User: The target is a DUF2288 domain-containing protein from Gammaproteobacteria.

Target sequence: MTIDNDDTLSIHDKINRETARIPWAELATHFAAGHLITVSSELDLIDVAQALAKDNTAHFQAWIGSGQVMSTSDSQAIEWQADNKELWAVVIKPWILVQPVK

Starting minibinder sequence: NEEEKAYIEYLKEKVKEAMKKALKKPGVSAKTLLEMLSIEQKLESGNLNMKELEELDEILDEIIKYIESQ

The two are predicted to dock like this:
């Protein structure tokens, strides 16, 4: 009897495994494509990614309305490019949710 | 050029108004909200030609119809 632990992983655990620490240089083309979403340091990046994967409308309406989730801006991109800033990144296709590493 | 710059500003306002409406309608999906953020990001970059701007306008029209139906 084979037990497939990957099939029993929660969405939260799968997202957590796929979260990566990525320098800006590797994200720049995705920003250019319009796929980068900034998540406030006040929020848990994995929780936001999970809510997106589940299409949790209420949370996203609140987060966008309060500015805690926003499109990554040109000014952020310029700042992060200058330092090749490291960001926590989670892919929920076609978007990449990013949060600056402290 | 000036024509493209004016169209970009028009589309920026259009997506702003669409987002404002969407945030008041609980039936609008999170993925649709993020699609509008993606459009906003592309418009901010300023690297779009007229054909690409027209394509975004068509997509935004479809999103607005969806929002209004909710």
């Amino acid at each position: 009897m084979t037990i497939d632990n990957d099939d029993t992983l929660s969405i939260h655990d799968k997202i957590n495994r796929e979260t990566a620490r990525i320098p800006w240089a590797e994200l720049a083309t995705h920003f250019a494509a319009g796929h980068l979403i900034t998540v406030s340091s006040e929020l848990d990046l994995i929780d936001v990614a999970q809510a997106l994967a589940k299409d949790n409308t209420a949370h996203f309406q609140a987060w966008i309305g309060s500015g805690q989730v926003m499109s990554t801006s040109d000014s952020q991109a310029i700042e992060w490019q200058a330092d090749n800033k490291e960001l926590w990144a989670v892919v929920i296709k076609p978007w990449i949710l990013v949060q600056p590493v402290k | 050029n000036e024509e493209e710059k004016a169209y970009i500003e028009y589309l920026k306002e259009k997506v702003k108004e669409a987002m404002k409406k969407a945030l008041k309608k609980p039936g609008v999906s999170a993925k649709t909200l993020l699609e509008m953020l993606s459009i906003e990001q592309k418009l901010e970059s300023g690297n779009l030609n007229m054909k690409e701007l027209e394509e975004l306008d068509e997509i935004l029209d479809e999103i607005i119809k969806y929002i209004e139906s909710q």

Advisor: All structures and outcomes here are a model's predictions, plausible but untested by experiment.

User: How does mutating the binder from L to Y at position 34 and S to Y at position 38 change binding?

Advisor: It sharply erodes predicted binding. On the binder's second helix, L34 touches target I37, L52, F60 and W95, while S38 hydrogen-bonds to target G34's backbone. The variant has no reliable pose, so crowding by either ring is only a guess.

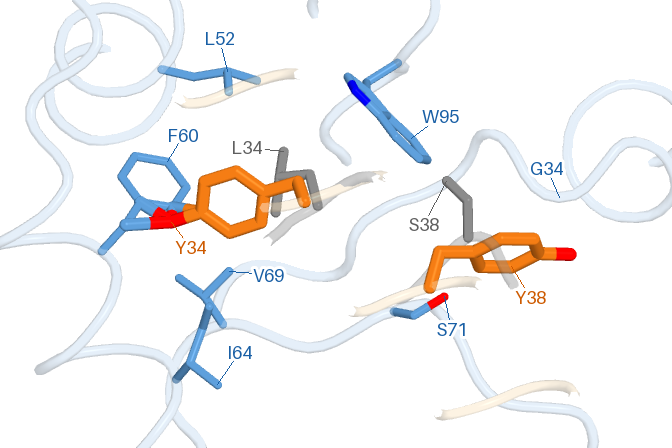
L to Y at position 34 and S to Y at position 38 near target G34, F60 and W95, with old side chains gray, new ones orange and target residues blue. Dashes in these pictures mark polar contacts in a single prediction; a bond that most other predictions lack is treated as absent in the text.

User: Does A to V at position 30 loosen the binder's hold?

Advisor: No, the modelled hold becomes much firmer, and this becomes the parent, the design that mutations build on. V30 keeps alanine's backbone hydrogen bond to target D55 and contacts with D55 and F60, and adds L52, N56 and T57. It probably fills spare room.

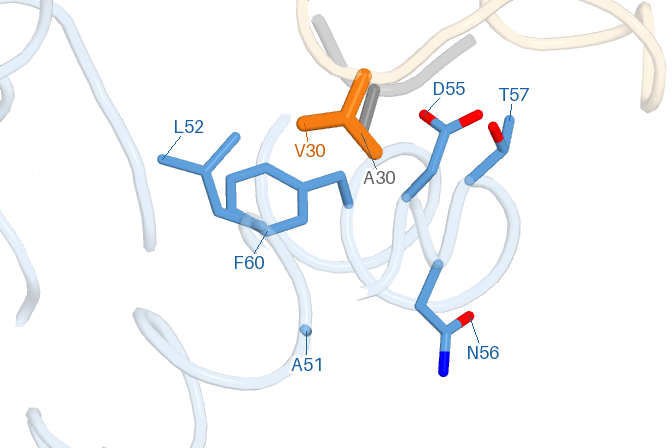
A to V at position 30, among target L52, D55, T57 and F60.

User: Do K to Q at position 25 and V to Y at position 30 give the target a stronger partner?

Advisor: No, a far weaker one is predicted. The binder's loop residue 25 keeps its backbone bond to target Q61. Y30 reaches target I92 but loses N56, T57 and the D55 hydrogen bond. The ring looks too large, though the mutations aren't separated.

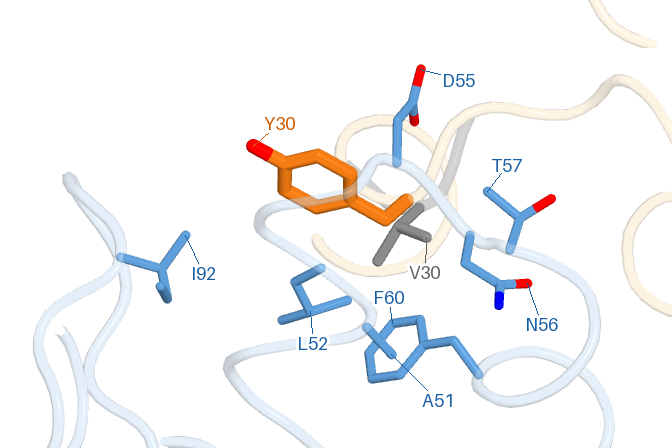
V to Y at position 30, near target L52, F60 and I92.

User: Tell me whether L to W at position 34 affects binding.

Advisor: It seems to: computed binding weakens greatly. W34 retains target I37 and W95 but loses L52 and F60, and binder V30 loses its bond to target D55. The bulky ring may displace this end of the helix.

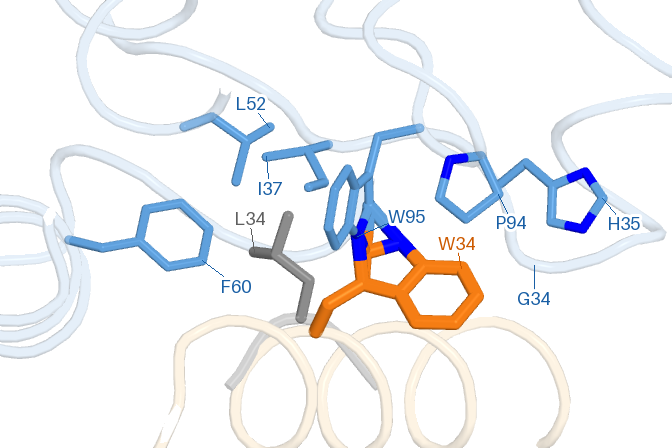
L to W at position 34, near target I37, L52, F60 and W95.

User: I'm considering A to F at position 22 with L to F at position 37. Better or worse than the parent?

Advisor: Much worse, by prediction. F22, on the first helix, adds packing against target T57 and Q61. F37 keeps leucine's contacts and gains a backbone bond to target S71. But binder M19 loses target I64, and binder L34 loses target F60, so the added bulk may disturb the existing fit.

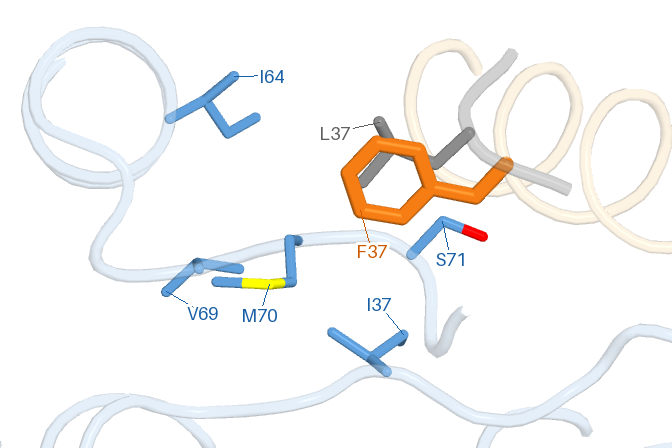
L to F at position 37, near target I37, I64, M70 and S71.

User: Is the binder improved by L to A at position 34?

Advisor: It appears not; predicted binding worsens greatly. A34 reaches only target W95, giving up I37, L52 and F60. A methyl group probably leaves this hydrophobic pocket underfilled.

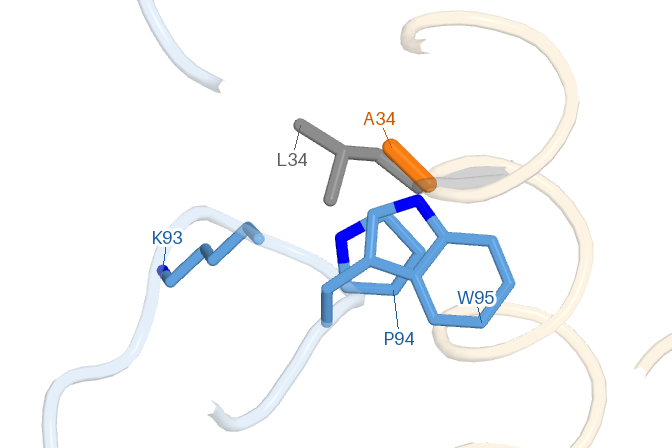
L to A at position 34 near target P94 and W95, with the old binder laid onto the new pose.

User: What do L to V at position 23 and S to D at position 38 do to binding?

Advisor: They erode it severely in the model. V23, on the first helix, keeps target Q61 but loses I64. D38 loses serine's bond to target G34 and its contact with W95. Either the shorter reach or the new charge could be responsible.

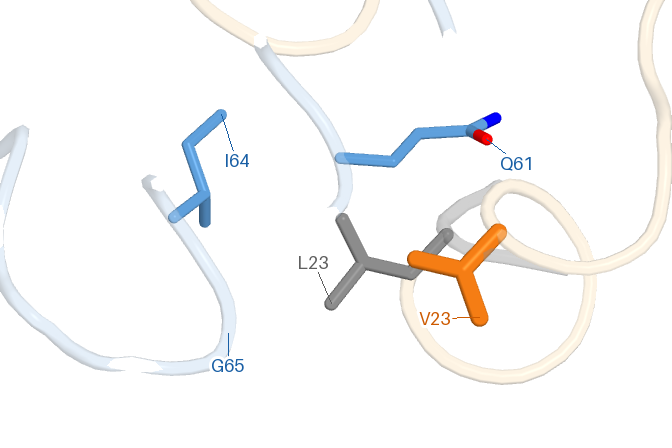
L to V at position 23, near target Q61 and I64.

User: Do K to R at position 31 and S to I at position 45 reduce the hold?

Advisor: No, the predicted hold is firmer, and both join the parent. Lysine only grazes target W95, whereas R31 rests against it. Serine hardly reaches target D74, whereas I45 packs against target F31 and A32. Binder S38 also gains a hydrogen bond to W95. Either mutation may contribute.

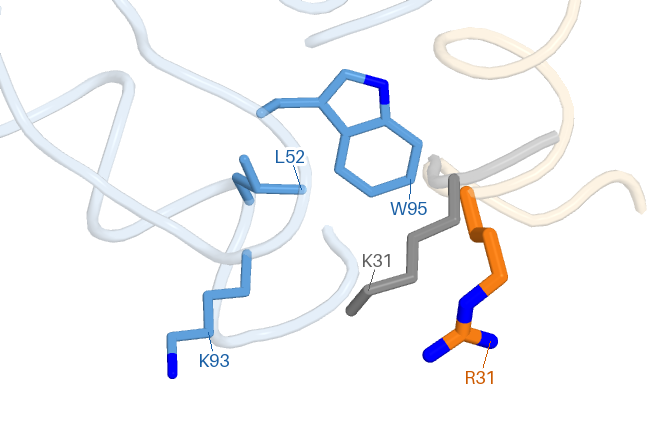
K to R at position 31, near target K93 and W95.

User: Could L to M at position 34 with K to L at position 42 make a stronger partner?

Advisor: Yes, a stronger one is predicted, and both are carried forward. Flexible M34 touches target L52, F60 and W95, plus I37, which leucine no longer reaches in the parent. L42 covers target A33 and G34 as lysine does, but without a charge. Both plausibly suit these nonpolar surfaces, and neither can take sole credit.

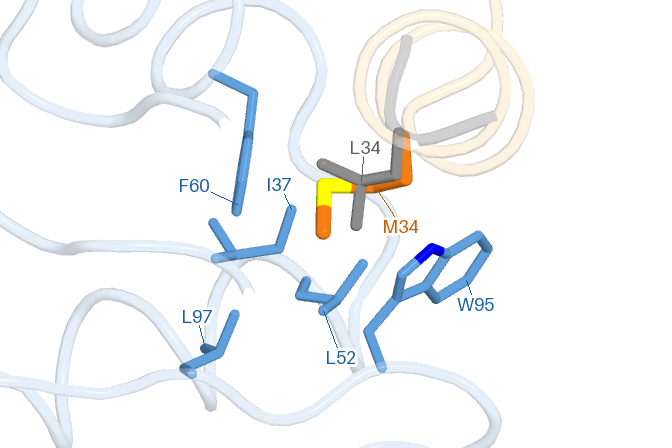
L to M at position 34, among target I37, L52, F60 and W95.

User: Does L to E at position 23 affect binding?

Advisor: It seems to: modelled binding weakens. Leucine lies against target Q61 and I64, while E23 only brushes Q61, and binder M19 loses I64 too. A carboxylate is probably poor cover for that hydrophobic side chain.

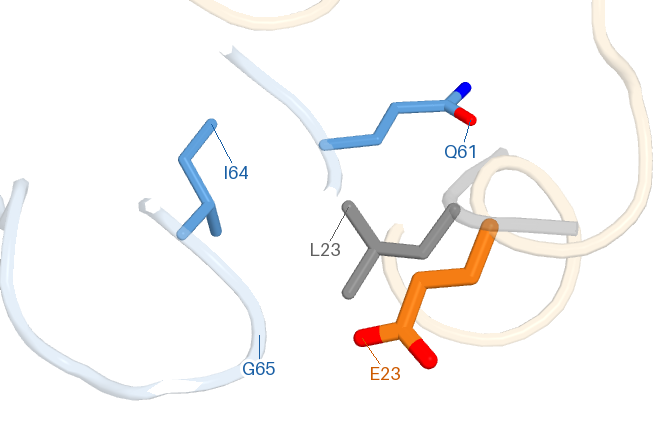
L to E at position 23, near target Q61 and I64.

User: Would L to N at position 23 with L to F at position 42 bind better or worse?

Advisor: Worse; predicted binding drops. F42 keeps leucine's contacts with target A33 and G34, while N23 keeps target Q61 but loses I64. Every replacement at 23 loses that contact, making it the likelier cause, though F42 may contribute.

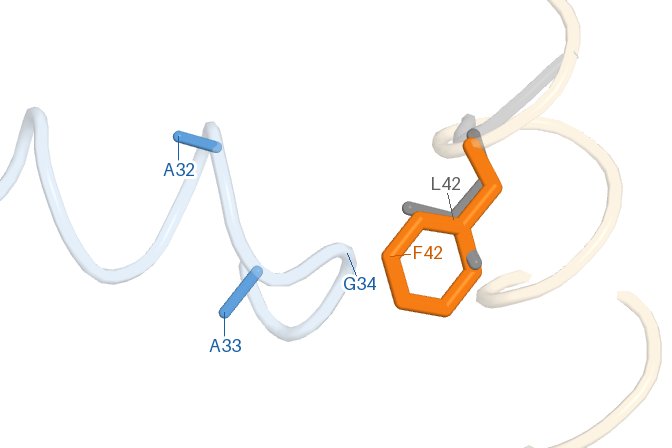
L to F at position 42, near target A33 and G34.

User: Is V to I at position 30 an improvement?

Advisor: It appears not; computed binding worsens. I30 touches the same target residues as valine, but binder V28 loses its backbone bond to target T57, and binder L33 loses target F60. One extra carbon may be enough to push the neighbours away.

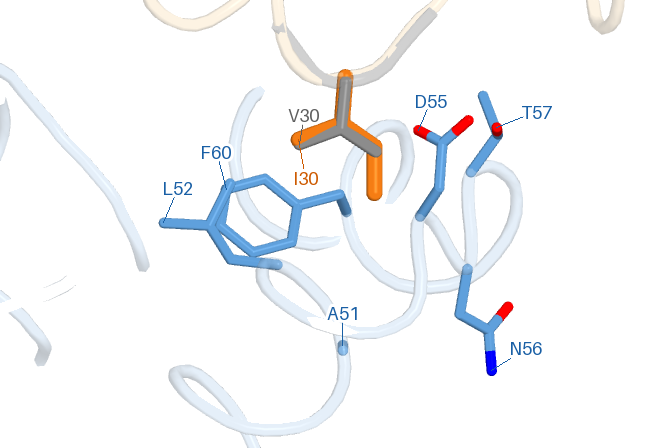
V to I at position 30, among target L52, D55, T57 and F60.

User: How does S to N at position 38 change binding?

Advisor: It greatly erodes predicted binding. Serine hydrogen-bonds to target W95 and the G34 backbone. N38 bonds to the A33 and G34 backbones but loses W95, as does binder E35. The small hydroxyl seems to fit this gap better.

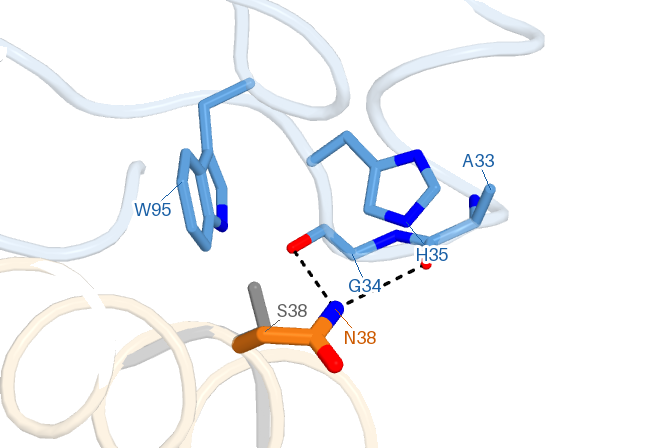
S to N at position 38, near target A33, G34 and W95.

User: Does E to H at position 44 weaken the hold?

Advisor: No, the modelled hold is about the same, so the parent keeps E44. Glutamate touches target S73 and D74 and bonds to D74's backbone, but puts two negative charges close together. H44 hardly meets D74, so lost contact and relieved repulsion may cancel.

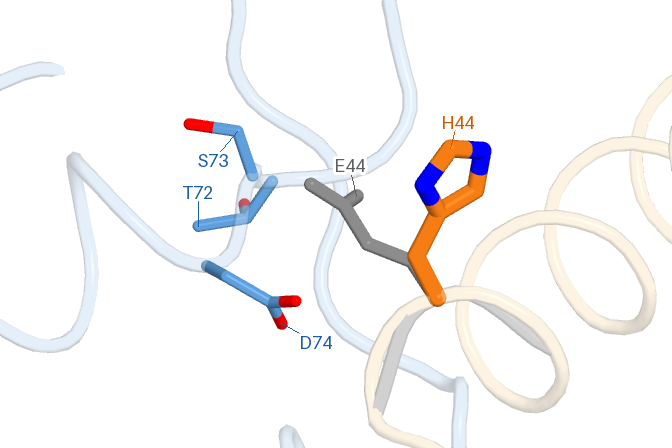
E to H at position 44, near target S73 and D74.

User: Do E to I at position 40 and Q to Y at position 41 yield a stronger partner?

Advisor: No, a much weaker one is expected. Binder position 40 has little contact either way. Q41 hydrogen-bonds to the backbones of target H35, L36 and T72; Y41 trades those for a bond to target F31's backbone, and binder L42 loses its contacts. Losing the amide's network is the likelier cause, though it isn't isolated.

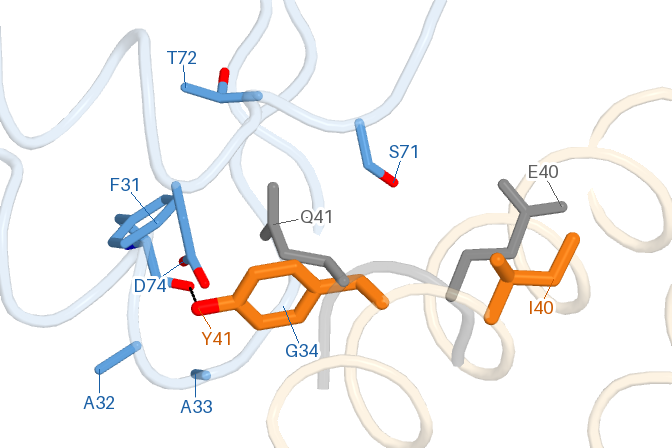
E to I at position 40 and Q to Y at position 41, near target F31, G34, S71 and T72.

User: Tell me whether I to V at position 45 affects binding.

Advisor: It doesn't appear to in the model, and I45 stays. Both side chains lie against target F31 and A32, so the smaller one seems sufficient.

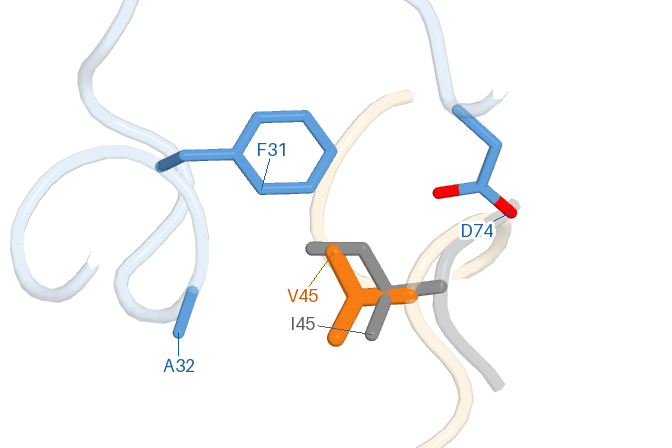
I to V at position 45, near target F31 and A32.

User: Is R to Y at position 31 better or worse than the parent?

Advisor: Neither, predicted binding is about the same, and R31 stays. Both rest on target W95, although binder E35 loses its contact there. A positive charge seems unnecessary at this position.

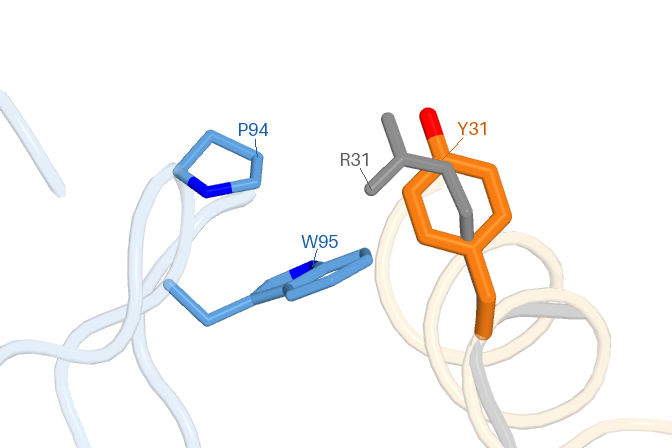
R to Y at position 31, near target P94 and W95.

User: Does L to D at position 37 improve the binder?

Advisor: It appears not; modelled binding worsens sharply. D37 bonds to target S71's backbone but abandons leucine's contacts with target I37 and I64, and binder L33 and M34 also lose packing. One hydrogen bond probably cannot repay putting a charge on this hydrophobic patch.

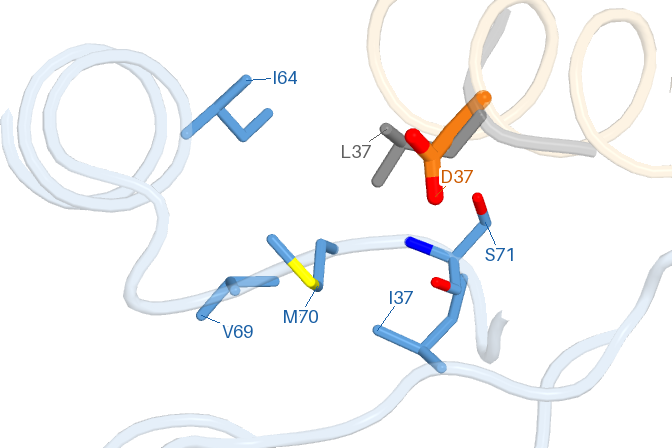
L to D at position 37, near target I37, I64 and S71.

User: What does E to W at position 44 do to binding?

Advisor: It erodes predicted binding severely. Glutamate sits against target S73 and D74, but the variant has no dependable pose, so contacts can't explain the result. Since histidine is tolerated, tryptophan may simply be too large.

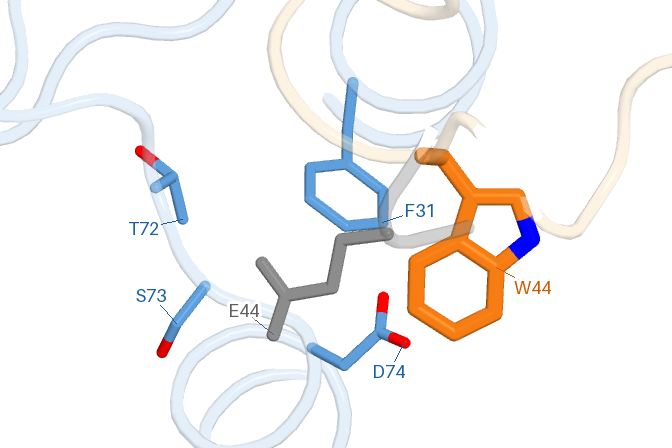
E to W at position 44 near target S73 and D74, with the variant laid onto the earlier design's pose.

User: Which design is best overall, and what does this target want?

Advisor: The best carries A to V at position 30, K to R at 31, L to M at 34, K to L at 42 and S to I at 45. It has a confidently modelled interface and is predicted to bind far better than the start.

Final sequence: NEEEKAYIEYLKEKVKEAMKKALKKPGVSVRTLMEMLSIEQLLEIGNLNMKELEELDEILDEIIKYIESQ

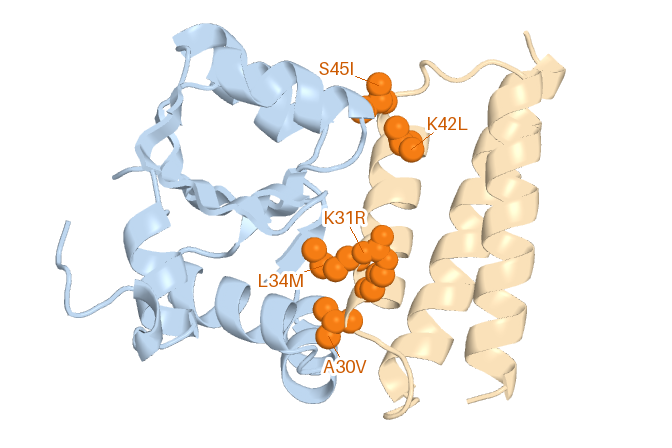
The final complex, with the target pale blue, the binder pale orange and side chains that differ from the start as orange spheres.

The predictions favor closely fitted, nonaromatic hydrophobic side chains at the core: binder V30 against target L52, T57 and F60, methionine or leucine at 34 between target I37, L52, F60 and W95, and binder L23 and L37 over target I64. They also favor binder S38 bonding to target G34 and W95, and binder Q41 bonding to the target backbone.

The edges seem more permissive, accepting arginine or tyrosine at binder position 31, glutamate or histidine at 44, and isoleucine or valine at 45, with leucine suiting 42. The predictions argue against aromatic rings at 30, 34, 37, 38 and 41, tryptophan at 44, alanine at 34, polar or charged residues at 23 and 37, and anything larger than valine at 30 or serine at 38, though several of these appear only in paired mutations.